The target is a MoaD/ThiS family protein from Halobacteriales. Its site spans a helical face that includes glutamate, a lysine- and arginine-rich loop, and a loop bearing tryptophan and leucine. The binder is an antibody Fv, numbered sequentially along each chain. All structures and outcomes here are computed, not measured.

Target: MRTEFVLRGTLADAVDAGAEAVSLERDVAGETVGAAVETLTDAYPALEPLVLDSKGRLRAHLALRRDGEDVRDGAWLATPLAAGERLELEPGTKGGC

Starting binder: VH: QVQLQQPGAELVKPGASVKLSCKASGYTSDNVDFHWVKQRPGRGLEWIGRINVYSGKAKYNEKFKSKATLTVDKPSSTAYMQLSSLTSEDSAVYYCARQDLNPGNDDIYWGQGTTVTVSS VL: QAVVTQESALTTSPGETVTLTCRSSTGAIGDDNEANWVQEKPDHLFTGLIGGNTNRLPGVPARFSGSLIGNKAALTITGAQTEDEAIYFCALFTKGTIVFGGGTKLTVL

Predicted complex (target, then binder):
């Protein structure tokens, strides 16, 4: 399925040096946010350590939104993904206070 | 607490297949991996692979790609490993381990292991 | 592919402090290849002790601590007890996969 990725901050810089934001479209083989992340990090290996930790967990300080909804408020990598949805990835500050 | 239940022993013949189970009980979620580990006397621990509950997708140690098949049944919170074409080299204790994938959570729970004996 | 090396055996006494180490052939252990420590007691009883290099898992006695020392991960038992006699494995996580060390047999005399 076709998915738009919006990368911000250090994530954008890792894809396009000096960029503050990058927009990409890629075909994702799968139906979850986790599958989309795998597609993205396969295409851009420099993103993997910025998005996932050594155990394959989504990094706690990373904001990841599916059509504006933060996956941390739901199912994390298990969050369903439909065709044409937009994933936004942004480095965040430390999680909640 | 999450608890993992594995059968204690399996006796099988060379050339057969066996399907090992690992049932999780307690609080569960789909944002987890199940890992499978082989232990032979004097050989230490070998990682076989892991399966994501949320996707059903497995990743394998290259050594075990043709030997092991990992599956998961979400409704029963049970992970399975099928071992095919058994030989004496497959006689071992096989552990499952459940790894939480929530960020900042390092919890991992081990099963008690299943002893597989391949005898002619 | 990484090779994880641990001491094969260590001996300590009740009340002593002992440190077990874990080294990776690919370089320093850190955020990219987190070390977990797992205790094996008789009858194949596996208990996780430390995750994320340093984080004590729930229910683990405070005498167990994890650290990074130079390029290595370390498990320290401060005030060893006789029930700590066990085999301790280092499990190195990278990209969702695991490489195990050979294990350290700790004897408490």
């Amino acid at each position: 399925m076709r998915t738009e990725f919006v990368l911000r901050g250090t994530l954008a810089d890792a894809v396009d040096a000096g960029a503050e934001a990058v927009s990409l479209e890629r075909d994702v083989a799968g139906e979850t946010v986790g599958a989309a992340v795998e597609t993205l990090t396969d295409a851009y290996p420099a993103l993997e350590p910025l998005v996932l930790d050594s155990k394959g967990r989504l990094r706690a300080h990373l904001a990841l939104r599916r059509d504006g909804e933060d996956v941390r408020d739901g199912a994390w990598l298990a969050t369903p993904l439909a065709a044409g949805e937009r994933l936004e990835l942004e480095p965040g500050t430390k999680g909640g206070c | 607490q999450v608890q993992l239940q594995q059968p204690g022993a399996e006796l099988v013949k060379p050339g057969a297949s066996v399907k090992l189970s690992c049932k999780a009980s307690g609080y569960t979620s789909d944002n987890v991996d199940f890992h499978w580990v082989k232990q032979r006397p004097g050989r230490g621990l070998e990682w076989i692979g892991r399966i994501n509950v949320y996707s059903g997708k497995a990743k394998y140690n290259e050594k075990f790609k043709s030997k092991a098949t990992l599956t998961v049944d979400k409704p029963s919170s049970t992970a399975y490993m099928q071992l095919s074409s058994l030989t004496s080299e497959d006689s071992a204790v096989y552990y499952c381990a459940r790894q939480d994938l929530n960020p900042g959570n390092d919890d991992i729970y081990w099963g008690q292991g299943t002893t597989v004996t391949v005898s002619s | 592919q990484a090779v994880v090396t641990q001491e094969s055996a260590l001996t300590t006494s009740p009340g002593e402090t002992v440190t077990l180490t874990c080294r990776s052939s690919t370089g320093a252990i850190g955020d990219d290849n987190e070390a977990n420590w797992v205790q094996e007691k008789p009858d194949h009883l596996f208990t996780g002790l430390i995750g994320g290099n340093t984080n004590r898992l729930p229910g683990v006695p405070a005498r167990f601590s994890g650290s990074l020392i130079g390029n290595k991960a370390a498990l320290t038992i401060t005030g060893a007890q006789t029930e700590d006699e066990a085999i301790y494995f280092c499990a190195l996580f990278t990209k969702g996969t695991i490489v195990f060390g050979g294990g350290t047999k700790l004897t408490v005399l």

Each design is made from and compared with the baseline, the best design so far.

## Design 1

Q: Are the edits heavy-chain Lys57 to Arg and Asp106 to Glu deleterious to binding?

A: No; they are predicted to be advantageous. In CDR-H2, lysine only grazes the target's Ala35 and Glu38. Arginine, with more hydrogen-bond donors, bonds to Thr39 and the Ala29 backbone and rests against Glu38. In CDR-H3, Glu106 keeps the salt bridges to target Lys55 and Arg57, while light-chain Glu34 no longer crowds the like-charged target Asp53. Both edits enter the baseline.

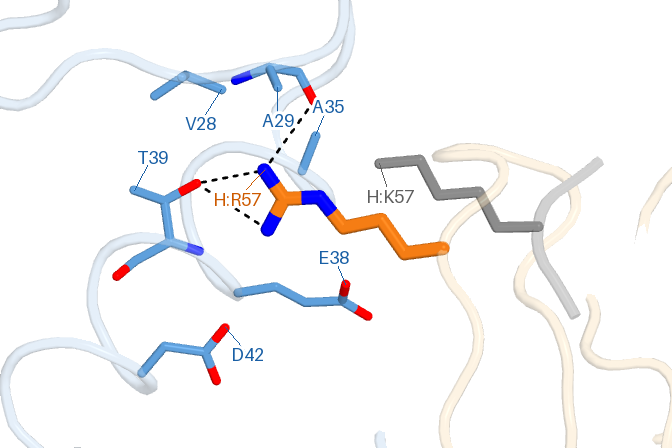
Heavy-chain Lys57 to Arg near target Ala29, Glu38 and Thr39, with the old side chain gray, the new one orange and the target's residues blue. In every panel, a dashed line is a polar contact in that particular model; the text counts only contacts that most of the models share.

## Design 2

Q: If we make heavy-chain Pro103 to Glu and Asn105 to Asp, with light-chain Thr94 to Val, do we lose affinity?

A: Yes, predicted affinity falls sharply. In the baseline, CDR-H3 lays Pro103 against target Trp76 and bonds the Asn105 backbone to target Arg57, while Thr94 in CDR-L3 brushes target Ser54. The variant has no reliable pose, so contacts cannot identify the cause.

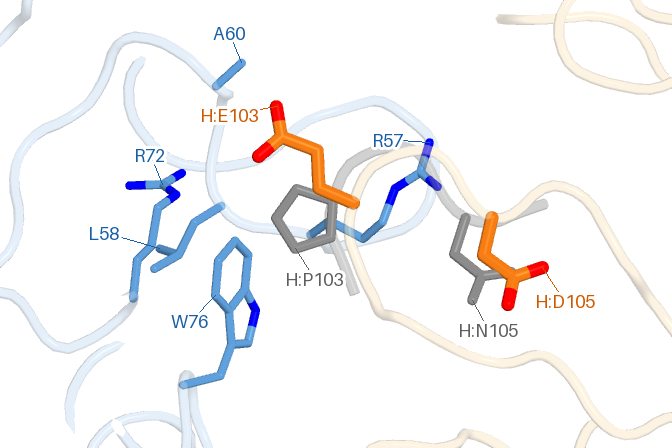
Heavy-chain Pro103 to Glu and Asn105 to Asp near target Arg57, Arg72 and Trp76.

## Design 3

Q: Explain what heavy-chain Glu106 to Asp and light-chain Glu34 to Asp do to binding.

A: They impair predicted binding. Both acids become shorter. Asp106 still pairs with target Lys55 and Arg57. Asp34, in CDR-L1, keeps its bonds to target Ser54 and Lys55 but loses the Ser54 packing and the Arg57 bridge. Reduced reach may matter, though neither edit is tested alone.

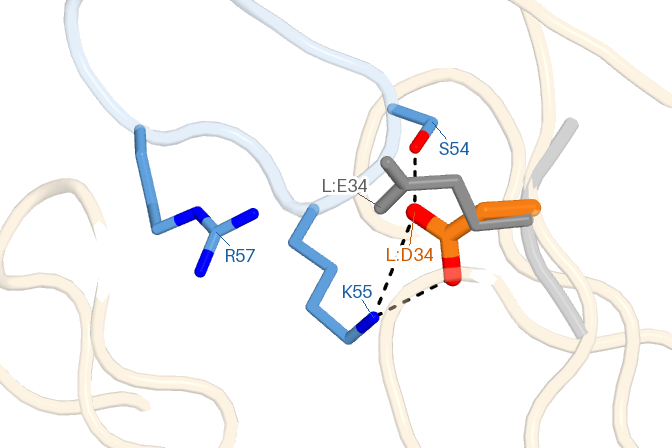
Light-chain Glu34 to Asp near target Ser54, Lys55 and Arg57.

## Design 4

Q: Do heavy-chain Asp33 to Asn and Arg57 to His, with light-chain Glu34 to Met, make this a weaker binder?

A: Yes, much weaker in the prediction, with no dependable pose. The edits neutralize two acids near target Lys55, although Asp33 in CDR-H1 hardly touches it. Histidine is also probably too short for arginine's bonds to target Ala29 and Thr39.

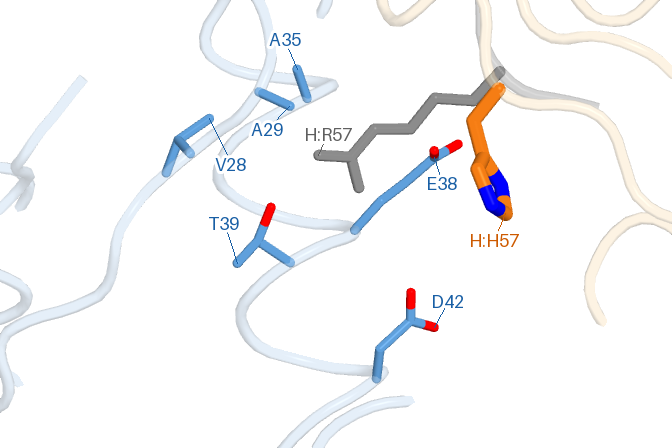
Heavy-chain Arg57 to His, laid onto the earlier design's pose, near target Ala29, Glu38 and Thr39.

## Design 5

Q: What do heavy-chain Asn52 to Arg and Asn102 to Tyr, with light-chain Thr94 to His, do to affinity?

A: They raise predicted affinity. Each replaces a glancing contact with a definite one. Arg52 in CDR-H2 forms a salt bridge with target Glu38 and bonds to the Gly56 backbone. Tyr102 in CDR-H3 sets its ring against target Trp76, and His94 bonds backbone to backbone with target Ser54. Heavy-chain Asn31 also gains backbone partners at target Ala75 and Leu77, though light-chain Glu34 loses its bridge to target Arg57. All three edits carry forward and share the credit.

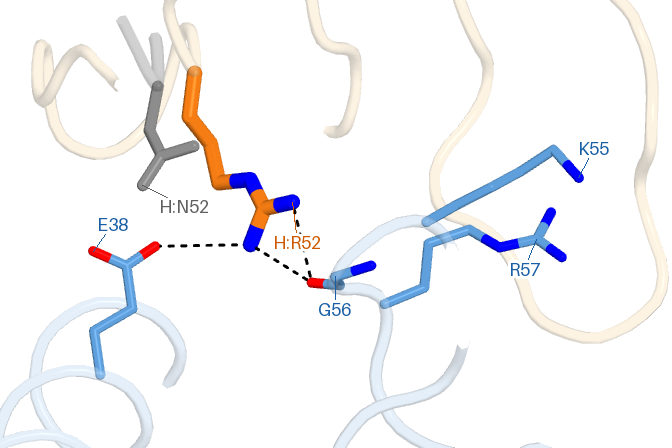
Heavy-chain Asn52 to Arg near target Glu38 and Gly56.

## Design 6

Q: Would heavy-chain Arg52 to Val and Leu101 to Ile disrupt binding?

A: Yes, modelled binding declines. Short, uncharged valine loses the target Glu38 bridge and Gly56 bond. Ile101 in CDR-H3 lies against target Arg57 as leucine does, making position 52 the likelier cause.

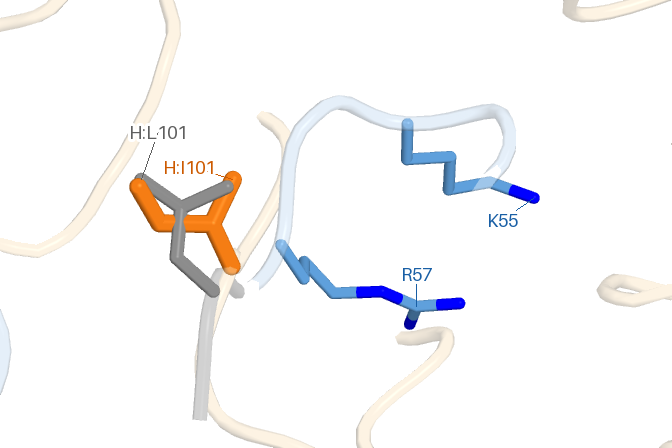
Heavy-chain Leu101 to Ile near target Lys55 and Arg57.

## Design 7

Q: Are heavy-chain Arg52 to Glu and light-chain Asn36 to Val and His94 to Asn deleterious to binding?

A: Yes, they are predicted to be highly deleterious. Glu52 faces target Glu38, turning attraction into likely repulsion. Val36 in CDR-L1 cannot make asparagine's hydrogen bond to target Lys55, and Asn94 loses the backbone bond to target Ser54.

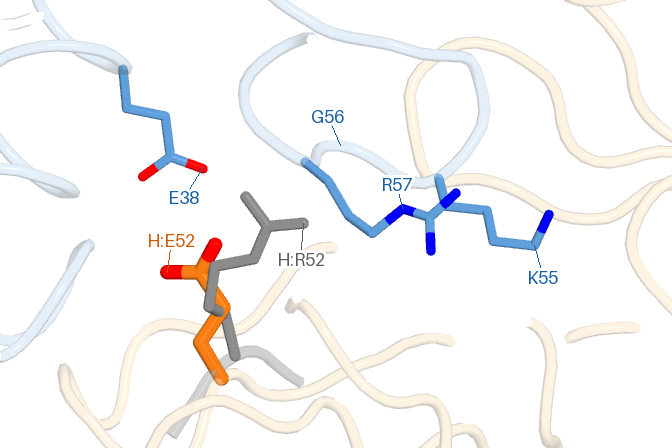
Heavy-chain Arg52 to Glu near target Glu38 and Gly56.

## Design 8

Q: If we make heavy-chain Arg52 to Ile, with light-chain Glu34 to Arg and Phe93 to Met, do we lose affinity?

A: Yes, computed affinity drops steeply, and no credible pose emerges. Isoleucine removes the charge that pairs with target Glu38. Arg34 would bring positive charge toward the target's basic loop, and methionine replaces the CDR-L3 ring covering target Ser54 and Lys55. Any of these could contribute.

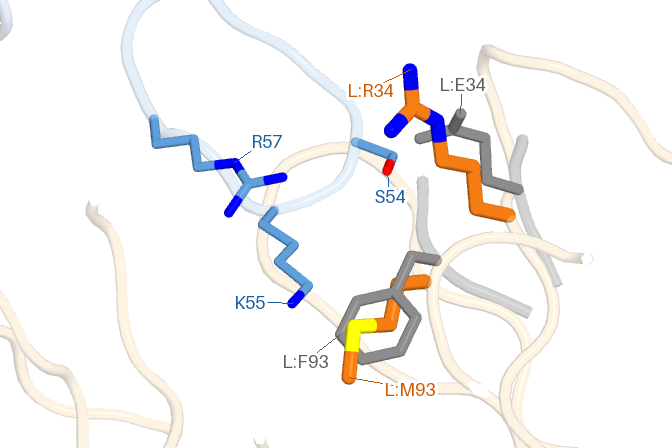
Light-chain Glu34 to Arg and Phe93 to Met near target Ser54, Lys55 and Arg57.

## Design 9

Q: Explain what heavy-chain Asn31 to Pro and light-chain Asn36 to Ser do to binding.

A: They severely impair predicted binding. Asn31 in CDR-H1 bonds to the target backbone at Ala75, Leu77 and Ala78; proline has no donor and keeps only the Trp76 contact. Ser36 is polar but apparently too short to hold target Lys55.

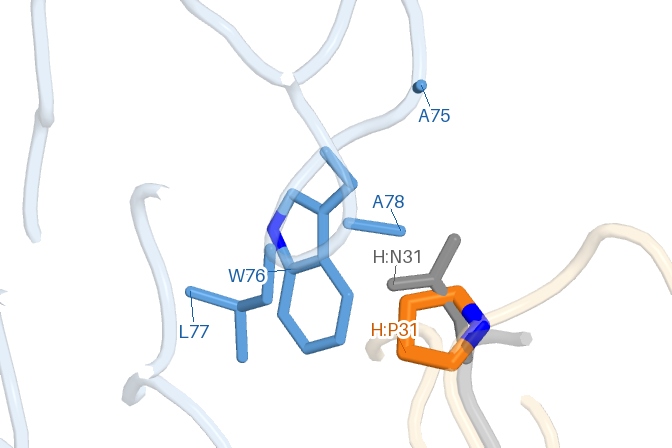
Heavy-chain Asn31 to Pro near target Ala75, Trp76, Leu77 and Ala78.

## Design 10

Q: Do heavy-chain Ser29 to Thr and Pro103 to Glu make this a weaker binder?

A: No, a stronger one by prediction. Glu103 keeps proline's packing against target Ala60 and Trp76 and adds a salt bridge to Arg72. Position 29 in CDR-H1 has no lasting target contact either way, so the bridge is the likelier source of the gain. Glu103 is evidently not harmful in every setting, despite design 2. Both edits join the baseline.

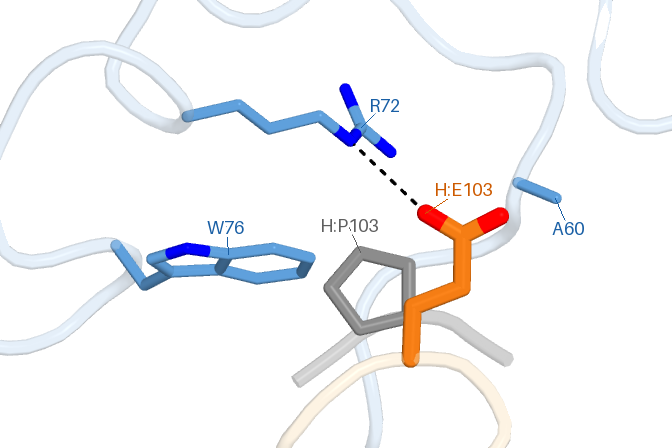
Heavy-chain Pro103 to Glu near target Ala60, Arg72 and Trp76.

## Design 11

Q: What do heavy-chain Arg52 to Lys, Tyr54 to Arg and Gly104 to Thr do to affinity?

A: They lower predicted affinity greatly, leaving the pose uncertain. Lysine retains the charge facing target Glu38, but Arg54 gives up a CDR-H2 ring that nestles against target Gly34, Leu77 and Ala78. Threonine may also constrain CDR-H3 where glycine skims target Arg57. These effects cannot be separated.

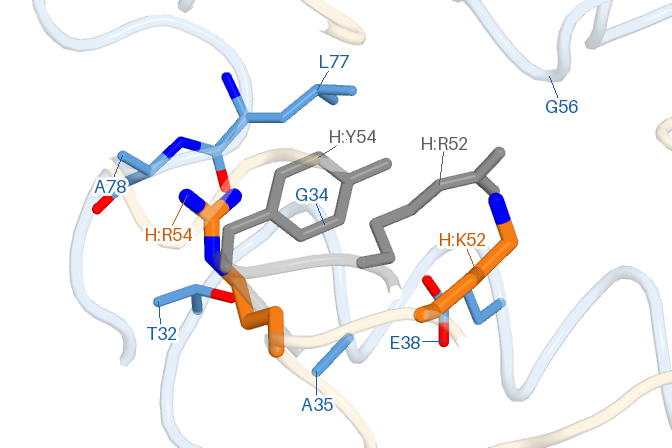
Heavy-chain Tyr54 to Arg and Arg52 to Lys near target Gly34, Glu38, Leu77 and Ala78.

## Design 12

Q: Would heavy-chain Phe34 to Tyr and Asn105 to Asp disrupt binding?

A: No, modelled binding looks undisturbed. Position 34 in CDR-H1 stays clear of the target. Position 105 bonds to target Arg57 through backbone, which aspartate preserves. Light-chain Glu34 loses its bridge to target Lys55 without evident cost. Neither edit is kept.

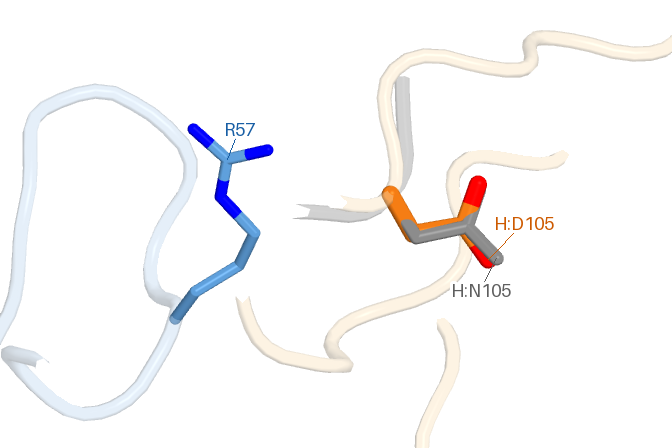
Heavy-chain Asn105 to Asp near target Arg57.

## Design 13

Q: Are heavy-chain Tyr54 to Leu, Arg57 to Leu and Glu103 to Leu deleterious to binding?

A: Yes, markedly so in the prediction. Leu54 only grazes target Ala78. Leu57 still touches target Ala35 and Glu38 but loses all of arginine's polar bonds, and Leu103 forfeits the target Arg72 bridge and Trp76 contact. Hydrophobicity alone seems a poor substitute for ring shape and matched charge.

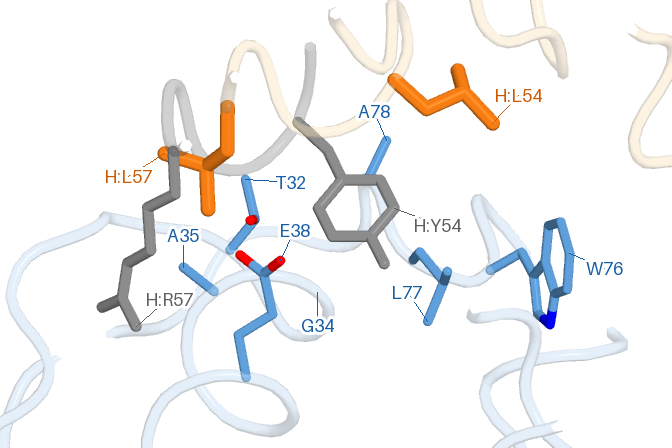
Heavy-chain Arg57 to Leu and Tyr54 to Leu near target Ala35, Glu38, Leu77 and Ala78.

## Design 14

Q: If we make light-chain Asn36 to Tyr, Phe93 to Gln and Lys95 to Asp, do we lose affinity?

A: Yes, predicted affinity falls. Tyr36 still bonds to target Lys55, but Gln93 loses the packing against target Ser54. Asp95 in CDR-L3 keeps its backbone bond to Ser54 while placing an acid beside target Glu48, where lysine is probably the better match.

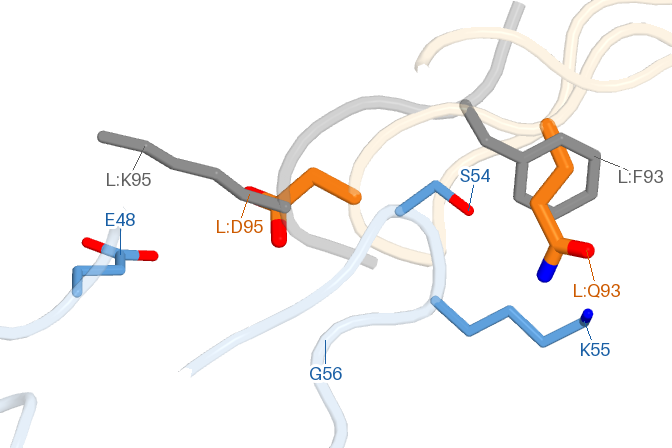
Light-chain Lys95 to Asp and Phe93 to Gln near target Glu48, Ser54 and Lys55.

## Design 15

Q: Explain what heavy-chain Asn31 to Tyr and Glu103 to Arg do to binding.

A: They greatly impair computed binding. Tyr31 packs along target Trp76 to Ala78 but keeps only the Leu77 backbone bond. Arg103 trades the target Arg72 bridge for one with Asp53 and sits close to target Arg57. Lost hydrogen bonds and repulsion plausibly outweigh the new contacts.

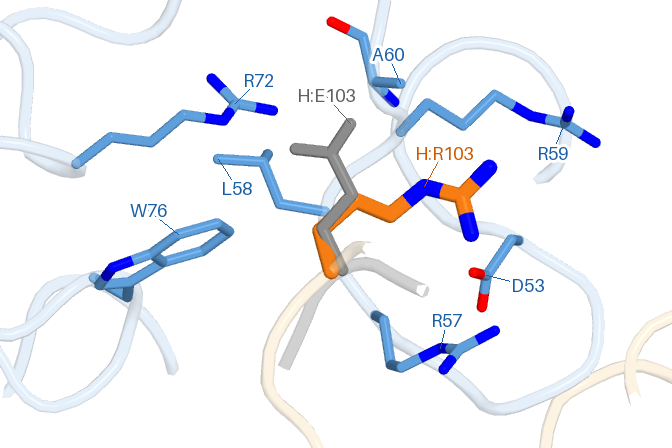
Heavy-chain Glu103 to Arg near target Asp53, Arg57 and Arg72.

## Design 16

Q: Do heavy-chain Asn31 to Trp and light-chain Lys95 to Tyr make this a weaker binder?

A: Yes, it is predicted to be far weaker. Tyr95 adds packing against target Pro49 and Leu52, but Trp31 merely rests on target Ala78, without asparagine's backbone bonds. Heavy-chain Tyr54 and Arg57 also lose contacts, suggesting that the bulky ring unsettles its neighbors.

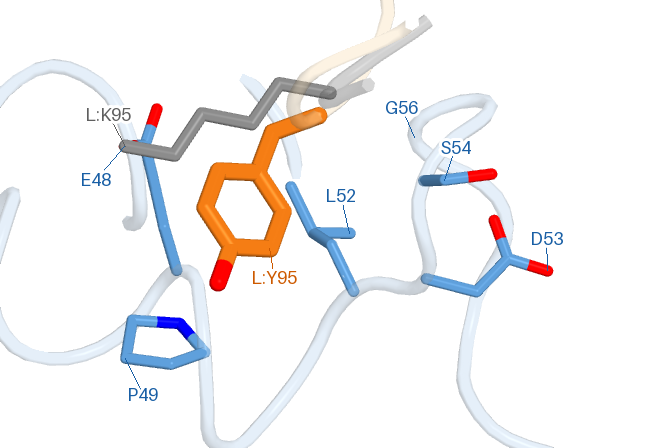
Light-chain Lys95 to Tyr near target Glu48, Pro49 and Leu52.

## Design 17

Q: What do heavy-chain Asp100 to Glu and Tyr102 to Asp, with light-chain Asp32 to Phe, do to affinity?

A: They lower predicted affinity substantially. In CDR-H3, Glu100 loses a faint contact with target Arg57, and Asp102 has no ring to lay against target Trp76. Phe32 in CDR-L1 exchanges a salt bridge with target Arg59 for packing against Pro49. Heavy-chain Asn31 also loses its bonds to target Ala75 and Ala78.

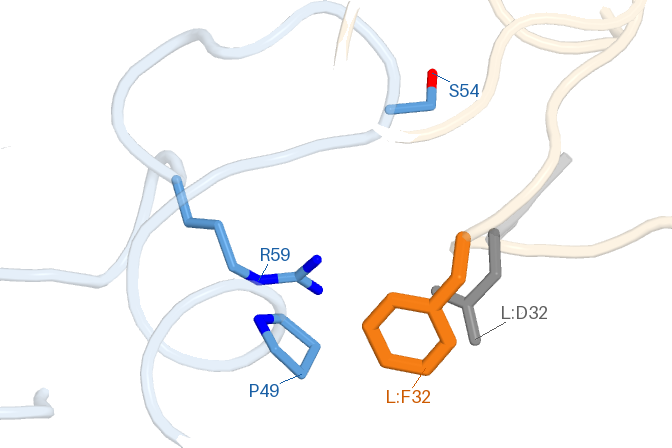
Light-chain Asp32 to Phe near target Pro49 and Arg59.

## Design 18

Q: Would heavy-chain Glu106 to Asp and light-chain Asp32 to Leu disrupt binding?

A: No, predicted binding holds about steady. Asp106 still bridges target Lys55 and Arg57. Leu32 trades target Arg59 for Pro49, as phenylalanine does, which points to the heavy-chain edits in design 17. Likewise, light-chain Asp34 becomes the likelier cause in design 3, though lost salt bridges are an incomplete explanation, since Glu34 loses both here without evident cost. Neither edit is kept.

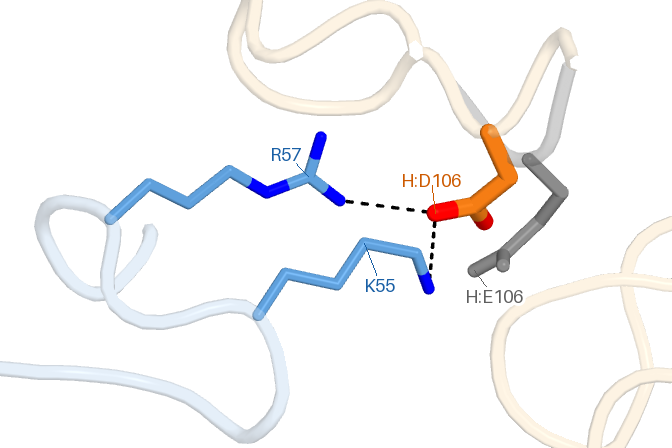
Heavy-chain Glu106 to Asp near target Lys55 and Arg57.

## The final design

Design 10 is the best overall, with a confidently modelled interface and far better predicted binding than the start. It carries heavy-chain Ser29 to Thr, Asn52 to Arg, Lys57 to Arg, Asn102 to Tyr, Pro103 to Glu and Asp106 to Glu, plus light-chain Thr94 to His.

Final binder: VH: QVQLQQPGAELVKPGASVKLSCKASGYTTDNVDFHWVKQRPGRGLEWIGRIRVYSGRAKYNEKFKSKATLTVDKPSSTAYMQLSSLTSEDSAVYYCARQDLYEGNEDIYWGQGTTVTVSS VL: QAVVTQESALTTSPGETVTLTCRSSTGAIGDDNEANWVQEKPDHLFTGLIGGNTNRLPGVPARFSGSLIGNKAALTITGAQTEDEAIYFCALFHKGTIVFGGGTKLTVL

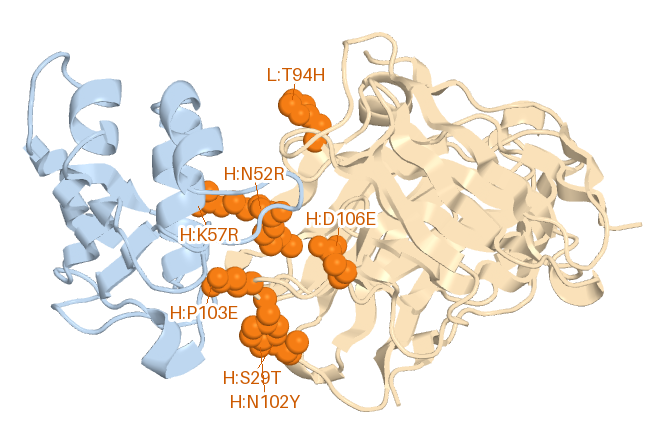
The final complex, with the target pale blue, the binder pale orange and side chains that differ from the start as orange spheres.

## What this target wants

The predictions favor matching charge patch by patch, although grouped edits make each single-position preference an inference. The target's Glu38 helix suits arginine at heavy-chain 52 and 57. Target Arg72 suits glutamate at heavy-chain 103, while target Lys55 and Arg57 suit either acid at heavy-chain 106 and glutamate at light-chain 34.

Around target Trp76 and Leu77, the predictions favor tyrosine at heavy-chain 54 and 102, with the compact Asn31 bonding to the target backbone. Around target Ser54 and Lys55, they favor keeping light-chain Asn36, Phe93, His94 and Lys95. Heavy-chain 34 and 105 and light-chain 32 appear more tolerant.

The modelled outcomes argue against acids beside target Glu38 or Glu48, positive charge against the basic loop, proline or large rings at heavy-chain 31, and aliphatic replacements for the key arginines and tyrosines.